# Substitutions in a helical minibinder against an archaeal winged helix-turn-helix protein

The binder covers a mostly helical surface of its target, an ArnR1-like winged helix-turn-helix domain-containing protein from a Thorarchaeota archaeon. Hydrophobic side chains lie among lysines and glutamates here, and loops near both ends of the target chain complete the site. All structures and outcomes below are computed, and none is measured.

Target sequence: MSRKKVYRSKMRILADMMRAVQEAGVEGAGPTKILYAANLSHDRLTQYLEELLEKELITILDSNCSNKTYLLTDKGREFLREFVKVERFSEAFGIEI

Starting binder, 63 residues forming two helices: EEEEEEEEEEEEERRERLQERFNEVLDEFTDELIELLDKGASSEDLEELRKKDYETMYRIAKA

Here is the predicted structure of the unmutated complex.
């Protein structure tokens, strides 16, 4: 079991974040839910959220609250589809990403 | 025996290096994918990216 790395790939981390957002549906996901779902420190959460927003993989739901919530974009859904493909590819070699 | 234990440790180190090389290519793929999606890349652009990086990952996995 020492083959299981302490660090996850960047792709899995981002996928975990975006899955949490996707699962929240039209209500959107708040930062605390994303933090726990993706098992992140607050600093890493902030860093990755900024990247996802800048690249438009997620967007902010501005409609009605003082608390930020996030929605998944079509680009984010495409990213998740690519993650599934590469995950299946790596599994064929017994490599966990 | 000590010789068998040393061989097992060496094999595990080789597998760890393989995993790290695979993850390095995967991290590069991730950044490239994000840039393509940001630009609104076509399905053909995504297929080209996959062919390039999956071939590299394949060679690493088979090494």
């Amino acid at each position: 079991m020492s083959r299981k790395k302490v660090y996850r790939s960047k792709m899995r981390i981002l996928a975990d974040m975006m899955r949490a957002v996707q699962e929240a549906g039209v209500e959107g996901a708040g930062p605390t839910k994303i933090l726990y779902a993706a098992n992140l420190s607050h600093d890493r959460l902030t860093q990755y959220l900024e990247e996802l927003l800048e690249k438009e993989l997620i967007t902010i739901l501005d409609s009605n609250c003082s608390n930020k919530t996030y929605l998944l974009t079509d680009k984010g859904r495409e990213f998740l589809r690519e993650f599934v493909k590469v995950e299946r590819f790596s599994e064929a070699f017994g490599i966990e990403i | 025996e000590e010789e068998e234990e040393e061989e097992e440790e060496e094999e595990e180190e080789r597998r760890e290096r393989l995993q790290e090389r695979f993850n390095e290519v995967l991290d590069e793929f991730t950044d490239e994918l994000i840039e393509l999606l940001d630009k609104g890349a076509s399905s053909e652009d995504l297929e080209e990216l996959r062919k390039k990086d999956y071939e590299t990952m394949y060679r690493i996995a088979k090494a």

Each mutant is made from and compared with the template, the best design so far. Substitutions are always in the binder, and target residues are labeled as such.

## Mutant 1: E20I and Y54M

E20, on helix 1, has no steady partner. Y54, on helix 2, rests against target V86 and F89 and hydrogen-bonds to the V86 backbone.

The pair is predicted to be harmless but no improvement, so the template stays. I20 grazes target Y7, while M54 lies against target K85, V86 and F89. Hydrophobic contact may matter more at position 54 than the hydroxyl does.

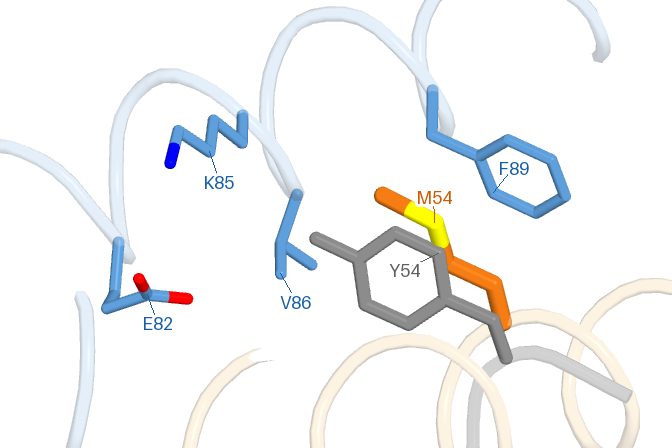
Y54M beside target K85, V86 and F89, with the old side chain gray, the new one orange and target residues blue. In every panel, a dashed line is a polar contact in that particular model; a bond that most other predictions lack is treated as absent in the text.

## Mutant 2: R50K and Y54F

R50, on helix 2, forms a salt bridge with target E82, close to the like-charged target K85. Y54 hydrogen-bonds to the target V86 backbone.

Computed binding goes down. K50 keeps the salt bridge, and F54 keeps the packing without the hydrogen bond. Lysine may be a poor stand-in for arginine's broad guanidinium group, though neither substitution is tested alone.

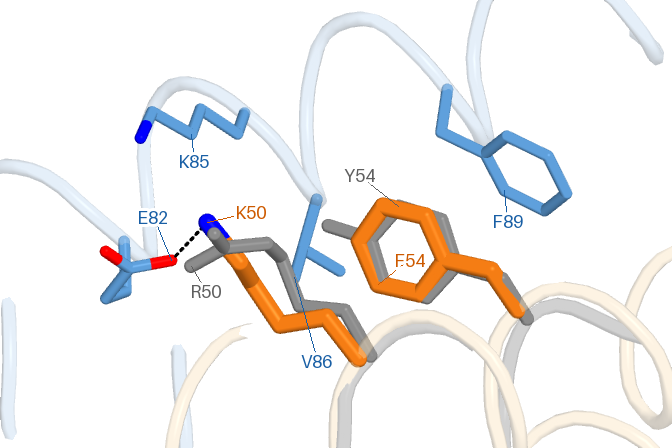
R50K and Y54F with target E82, K85, V86 and F89.

## Mutant 3: E1N and L37I

E1, at the binder's tip, makes no lasting contact. L37, late in helix 1, leans on target E78 and F79.

The predicted effect is positive, and this mutant becomes the template. N1 stays free, while I37 adds target K75. Binder D38 switches its salt bridge from target K55 to K75. The branched isoleucine may reseat this end of the helix, but its share of the gain is unknown.

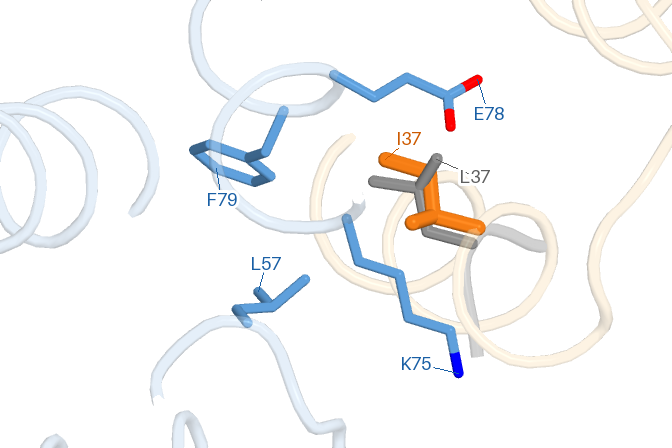
L37I among target L57, K75, E78 and F79.

## Mutant 4: R50K and Y54L

R50 pairs with target E82, and Y54 covers target V86 and F89.

This combination is computed to be unfavorable. K50 retains the salt bridge, but L54 reaches only target F89, which binder M57 no longer touches. Thinner packing may contribute, although a second loss with R50K casts suspicion on the lysine.

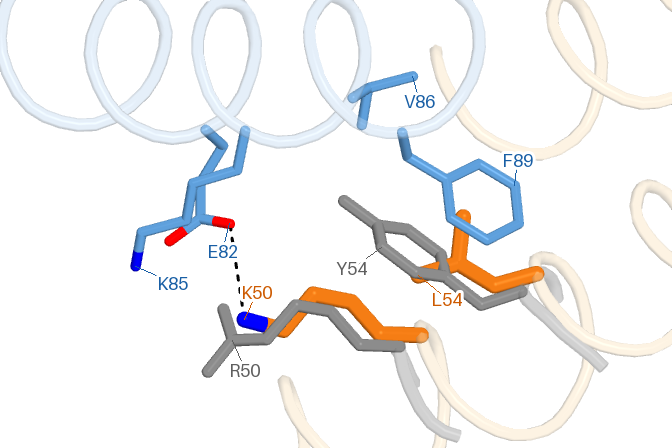
R50K and Y54L facing target E82, K85, V86 and F89.

## Mutant 5: E12Q and L46Y

E12, early in helix 1, contacts target K4. L46, on helix 2, only brushes target E78 and E82.

The substitutions are predicted to be harmful. Y46 gains a hydrogen bond to target E78, while Q12 loses steady contact. Removing an acid beside a lysine, or putting a polar group at position 46, could outweigh the new bond.

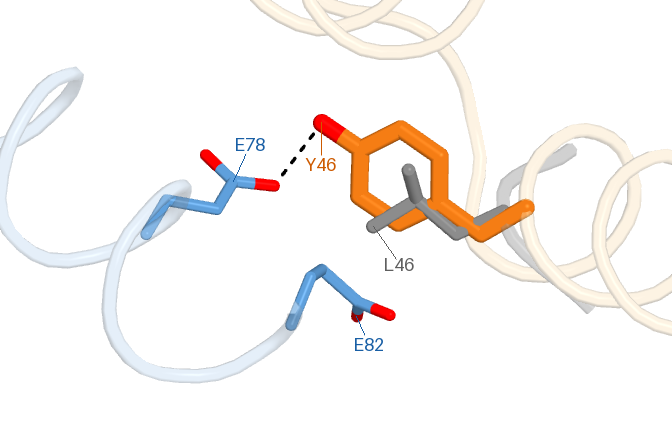
L46Y next to target E78 and E82.

## Mutant 6: I37Y and A61W

I37 touches target K75, E78 and F79. A61, near the end of helix 2, sits against target F93.

Computed binding is essentially unchanged, and the template is kept. Y37 holds target E78 and F79 but not K75, and W61 still meets target F93. Both sites seem to have room for a ring, with no evident benefit.

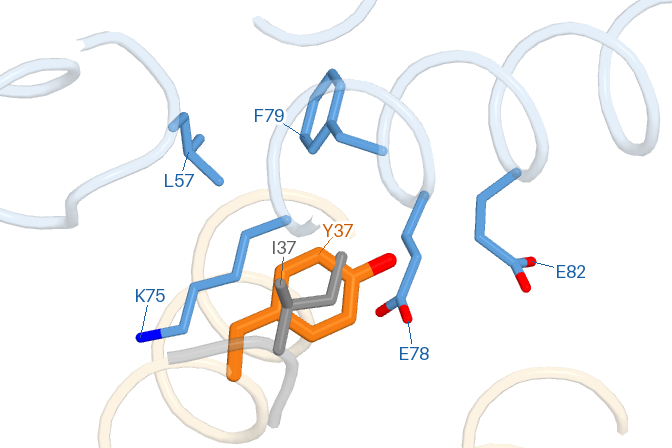
I37Y near target K75, E78 and F79.

## Mutant 7: Q19G and R50Q

Q19, on helix 1, hydrogen-bonds to the backbone of target E96. R50 supplies the charge opposite target E82.

The predicted effect is negative. G19 loses the backbone bond and merely skims target I95, and Q50 replaces the salt bridge with a neutral hydrogen bond. Either loss could matter, as could glycine's tendency to destabilize helices.

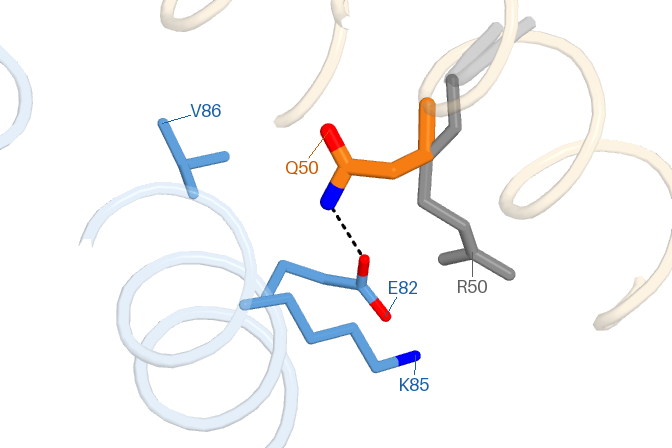
R50Q with target E82, K85 and V86.

## Mutant 8: E12I and F29L

E12 lies against target K4, and F29, on helix 1, spans target M11 and V86.

Computed binding falls. I12 has only glancing contact with target R3, as does L29 with target M11. As in mutant 5, losing the glutamate near target K4 is a possible cause, so the missing ring need not be responsible.

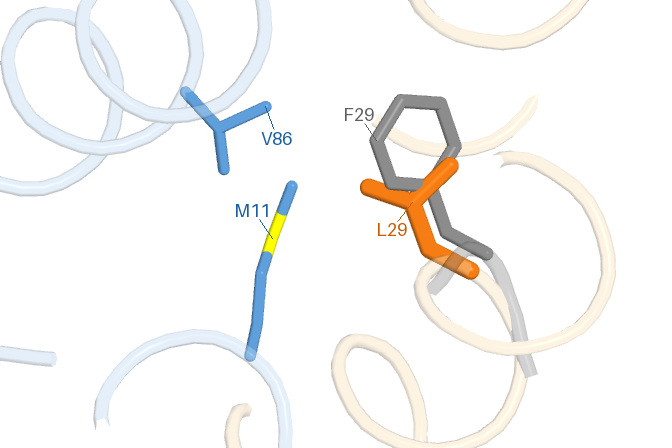
F29L beside target M11 and V86.

## Mutant 9: D31A and Y54F

D31, on helix 1, forms a salt bridge with target K10, though the acidic target E51 is nearby. Y54 bonds to the target V86 backbone.

The mutant is computed to be unfavorable. A31 has no steady contact, and binder D27 and T30 also lose their hold on target K10. F54 preserves the ring's packing, so the disrupted network around that lysine seems the likelier cause.

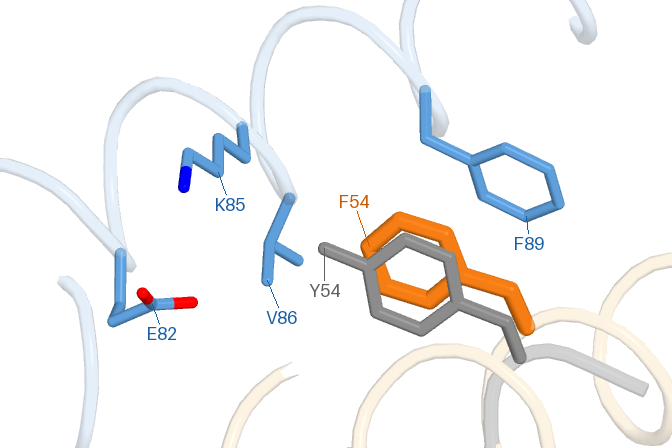
Y54F alongside target K85, V86 and F89.

## Mutant 10: R50Q and Y58F

R50 bridges to target E82, while Y58, farther along helix 2, rests on target F93.

Together these are predicted to be harmful. F58 keeps its aromatic partner, but Q50 offers target E82 only a hydrogen bond. The repeated losses at position 50 suggest that both arginine's charge and its shape count.

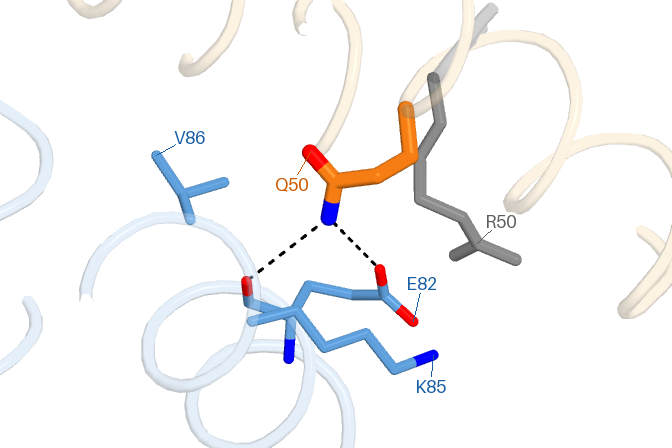
R50Q opposite target E82, K85 and V86.

## Mutant 11: Q19R and F29N

Q19 bonds to the target E96 backbone, and F29 contacts target M11 and V86.

Computed binding goes up, and both substitutions enter the template. R19 hydrogen-bonds to the backbones of target Y7 and E96 and lies along target I95, despite the like charge of nearby target R12. N29 hardly reaches target M11. The gain plausibly comes from the long arginine linking loops from opposite ends of the target chain, though this pair cannot establish that.

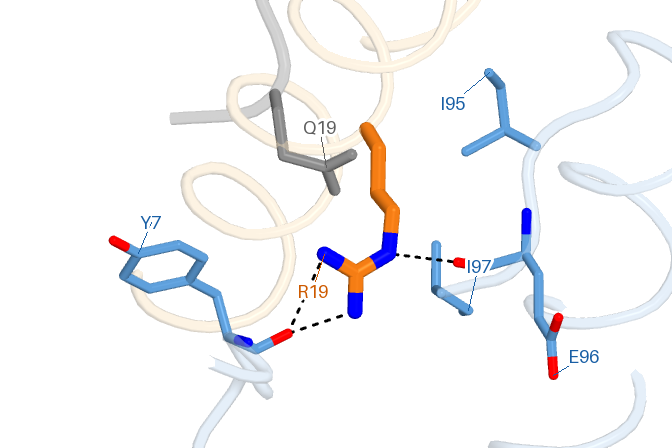
Q19R among target Y7, I95, E96 and I97.

## Mutant 12: F22L and A61P

F22, on helix 1, nestles among target S90, F93, I95 and I97. A61 also touches target F93.

The predicted effect is strongly negative. L22 retains only target I97, and P61 loses steady contact. Leucine probably underfills this hydrophobic patch, and proline may distort the end of helix 2. Their contributions cannot be separated.

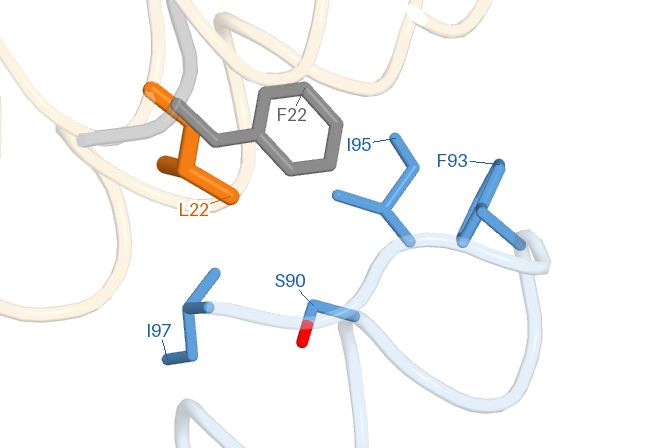
F22L with target S90, F93, I95 and I97.

## Mutant 13: R19Q and L46N

R19 links the backbones of target Y7 and E96. L46 now lies against target E78 and E82.

Computed binding drops sharply. Q19 keeps the bond to target E96 but loses target Y7, while N46 trades packing against target E78 for a hydrogen bond. This fits a useful role for R19, but a polar residue at position 46 may also be costly.

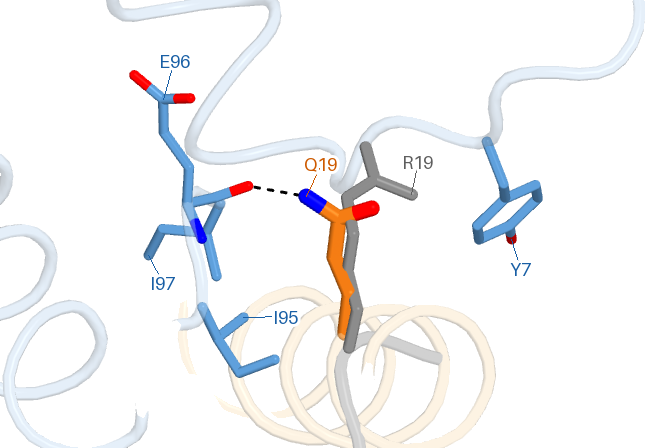
R19Q near target Y7, I95, E96 and I97.

## Mutant 14: L33E and R50N

L33, on helix 1, sits among target M11, F79 and E82. R50 pairs with that same E82 and touches target K85 and V86.

The pair is computed to be highly unfavorable. No reliable binding arrangement emerges, so new contacts cannot be described. A likely problem is that E33 would bring negative charge into a hydrophobic site beside target E82, just as R50N removes the balancing positive charge.

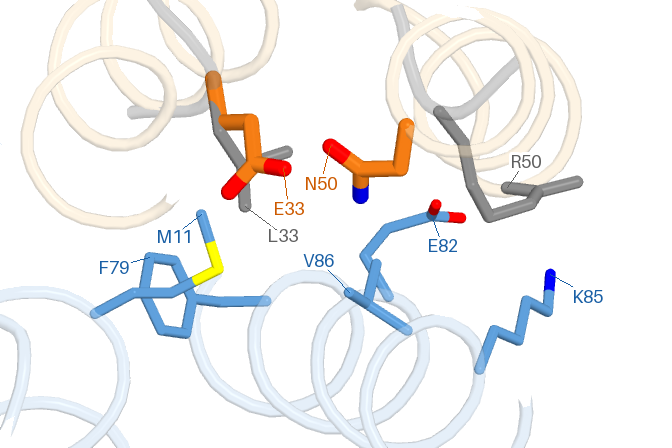
L33E and R50N laid onto the template's pose, with target M11, F79, E82, K85 and V86.

## Mutant 15: I37L and Y54F

I37 contacts target K75, E78 and F79. Y54 covers target V86 and F89, with its hydrogen bond now going to the target K85 backbone.

The predicted effect is neutral, leaving the template in place. L37 exchanges target K75 for target L57, and F54 packs without the hydrogen bond. The hydroxyl looks dispensable, and any advantage of isoleucine in mutant 3 may depend on context.

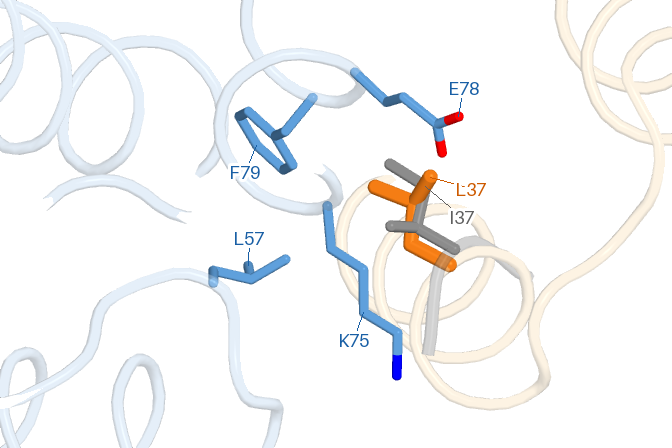
I37L beside target L57, K75, E78 and F79.

## Mutant 16: E16Y and Y54L

E16, on helix 1, lacks a steady partner, whereas Y54 engages target K85, V86 and F89.

Computed binding holds about level, and neither substitution is kept. Y16 reaches target K4, and L54 maintains contact with target V86 and F89. Position 54 appears to accept several hydrophobic side chains, although Y16 could be masking a cost.

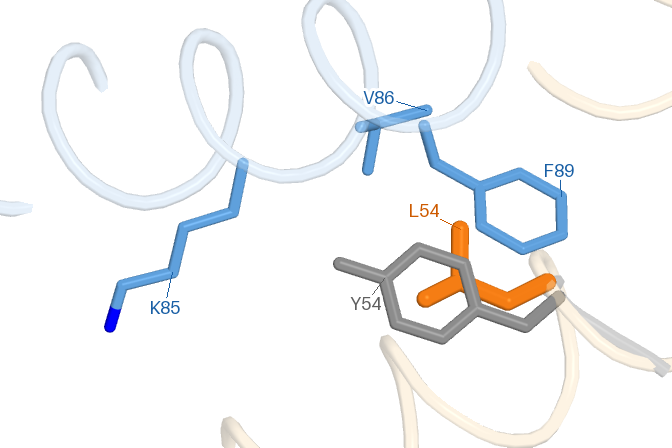
Y54L against target K85, V86 and F89.

## Mutant 17: D27Y and L46M

D27, on helix 1, touches target S9 and hydrogen-bonds to the target K10 backbone. L46 leans on target E78 and E82.

This mutant is predicted to be harmful. M46 keeps leucine's partners, while Y27 rests on target K10 without the backbone bond. A short hydrogen-bond acceptor probably suits this spot better than a bulky ring.

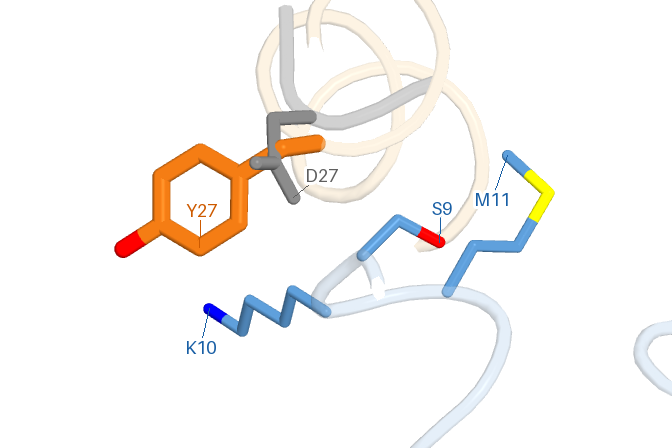
D27Y by target S9, K10 and M11.

## Mutant 18: D38S and D53I

D38, at the end of helix 1, touches target K55 and forms a salt bridge with target K75, but lies near the acidic target E56. D53, on helix 2, has no stable contact.

The change is computed to be favorable, and both substitutions are carried forward. S38 hydrogen-bonds to the target K55 backbone and keeps its own backbone bond to target K75, while I53 reaches target V86. Relief of charge repulsion, added hydrophobic contact or both could explain the gain.

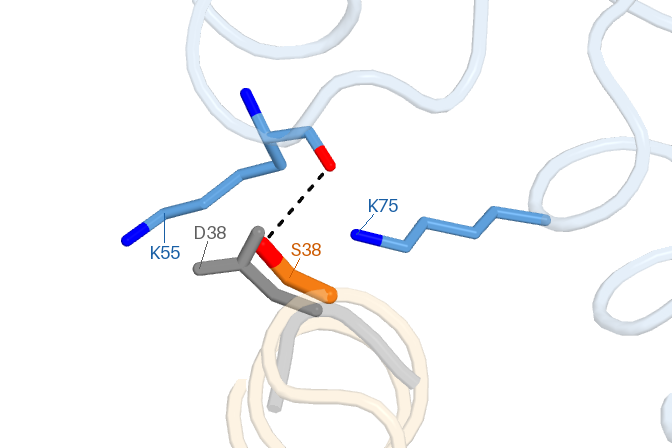
D38S with target K55 and K75.

## Mutant 19: L26F and D27I

L26, on helix 1, fits against target S9, M11 and I97. D27 now hydrogen-bonds to target Y7 as well as the target K10 backbone.

Computed binding goes down. F26 exchanges target S9 for V86, and binder F22 loses target I97. I27 touches target S9 but forms neither hydrogen bond. Those lost bonds echo mutant 17, though crowding by the new ring may contribute.

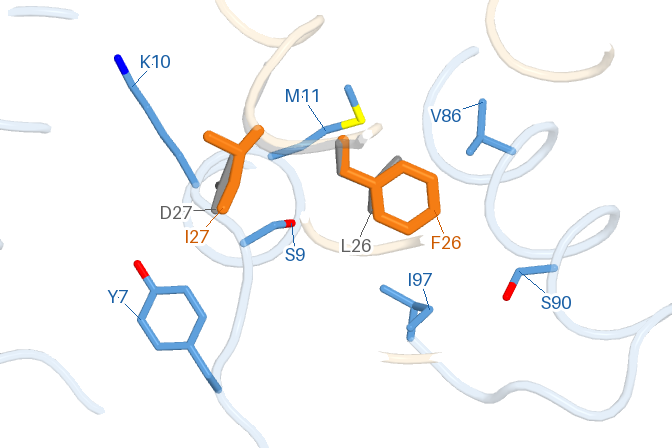
L26F and D27I amid target Y7, S9, K10, M11, V86 and I97.

## What this target wants from a binder

The best design is mutant 18, which carries E1N, Q19R, F29N, L37I, D38S and D53I. Its predicted binding is far better than the starting design's, and its interface is modeled with confidence.

Final sequence: NEEEEEEEEEEEERRERLRERFNEVLDENTDELIELISKGASSEDLEELRKKIYETMYRIAKA

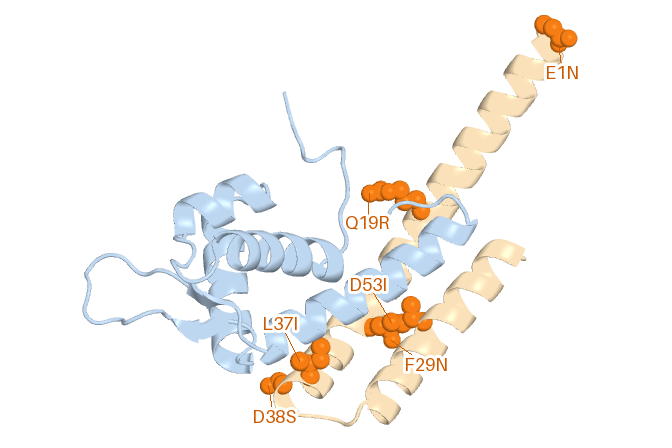
The final complex, with the target pale blue, the binder pale orange and side chains that differ from the start as orange spheres.

The predictions favor a hydrophobic stripe along helix 1: an aromatic F22 against target F93, I95 and I97, leucines 26 and 33 against target M11, and I34 and I37 against target F79. On helix 2, I53, Y54, M57 and Y58 cover target V86, F89 and F93. Positions 37 and 54 appear to tolerate varied hydrophobic shapes.

Around that core, they favor specific polar partners: R19 for the target Y7 and E96 backbones, D27 and D31 for target K10, and R50 for target E82. A small neutral residue seems to suit position 38, near target E56.

The predictions argue against replacing R50, removing the aspartates at 27 and 31 or the glutamate at 12, and shrinking F22. They also disfavor an acid at 33, a polar group at 46 and proline at 61. Because every mutant changes two residues, each single-position preference remains an inference.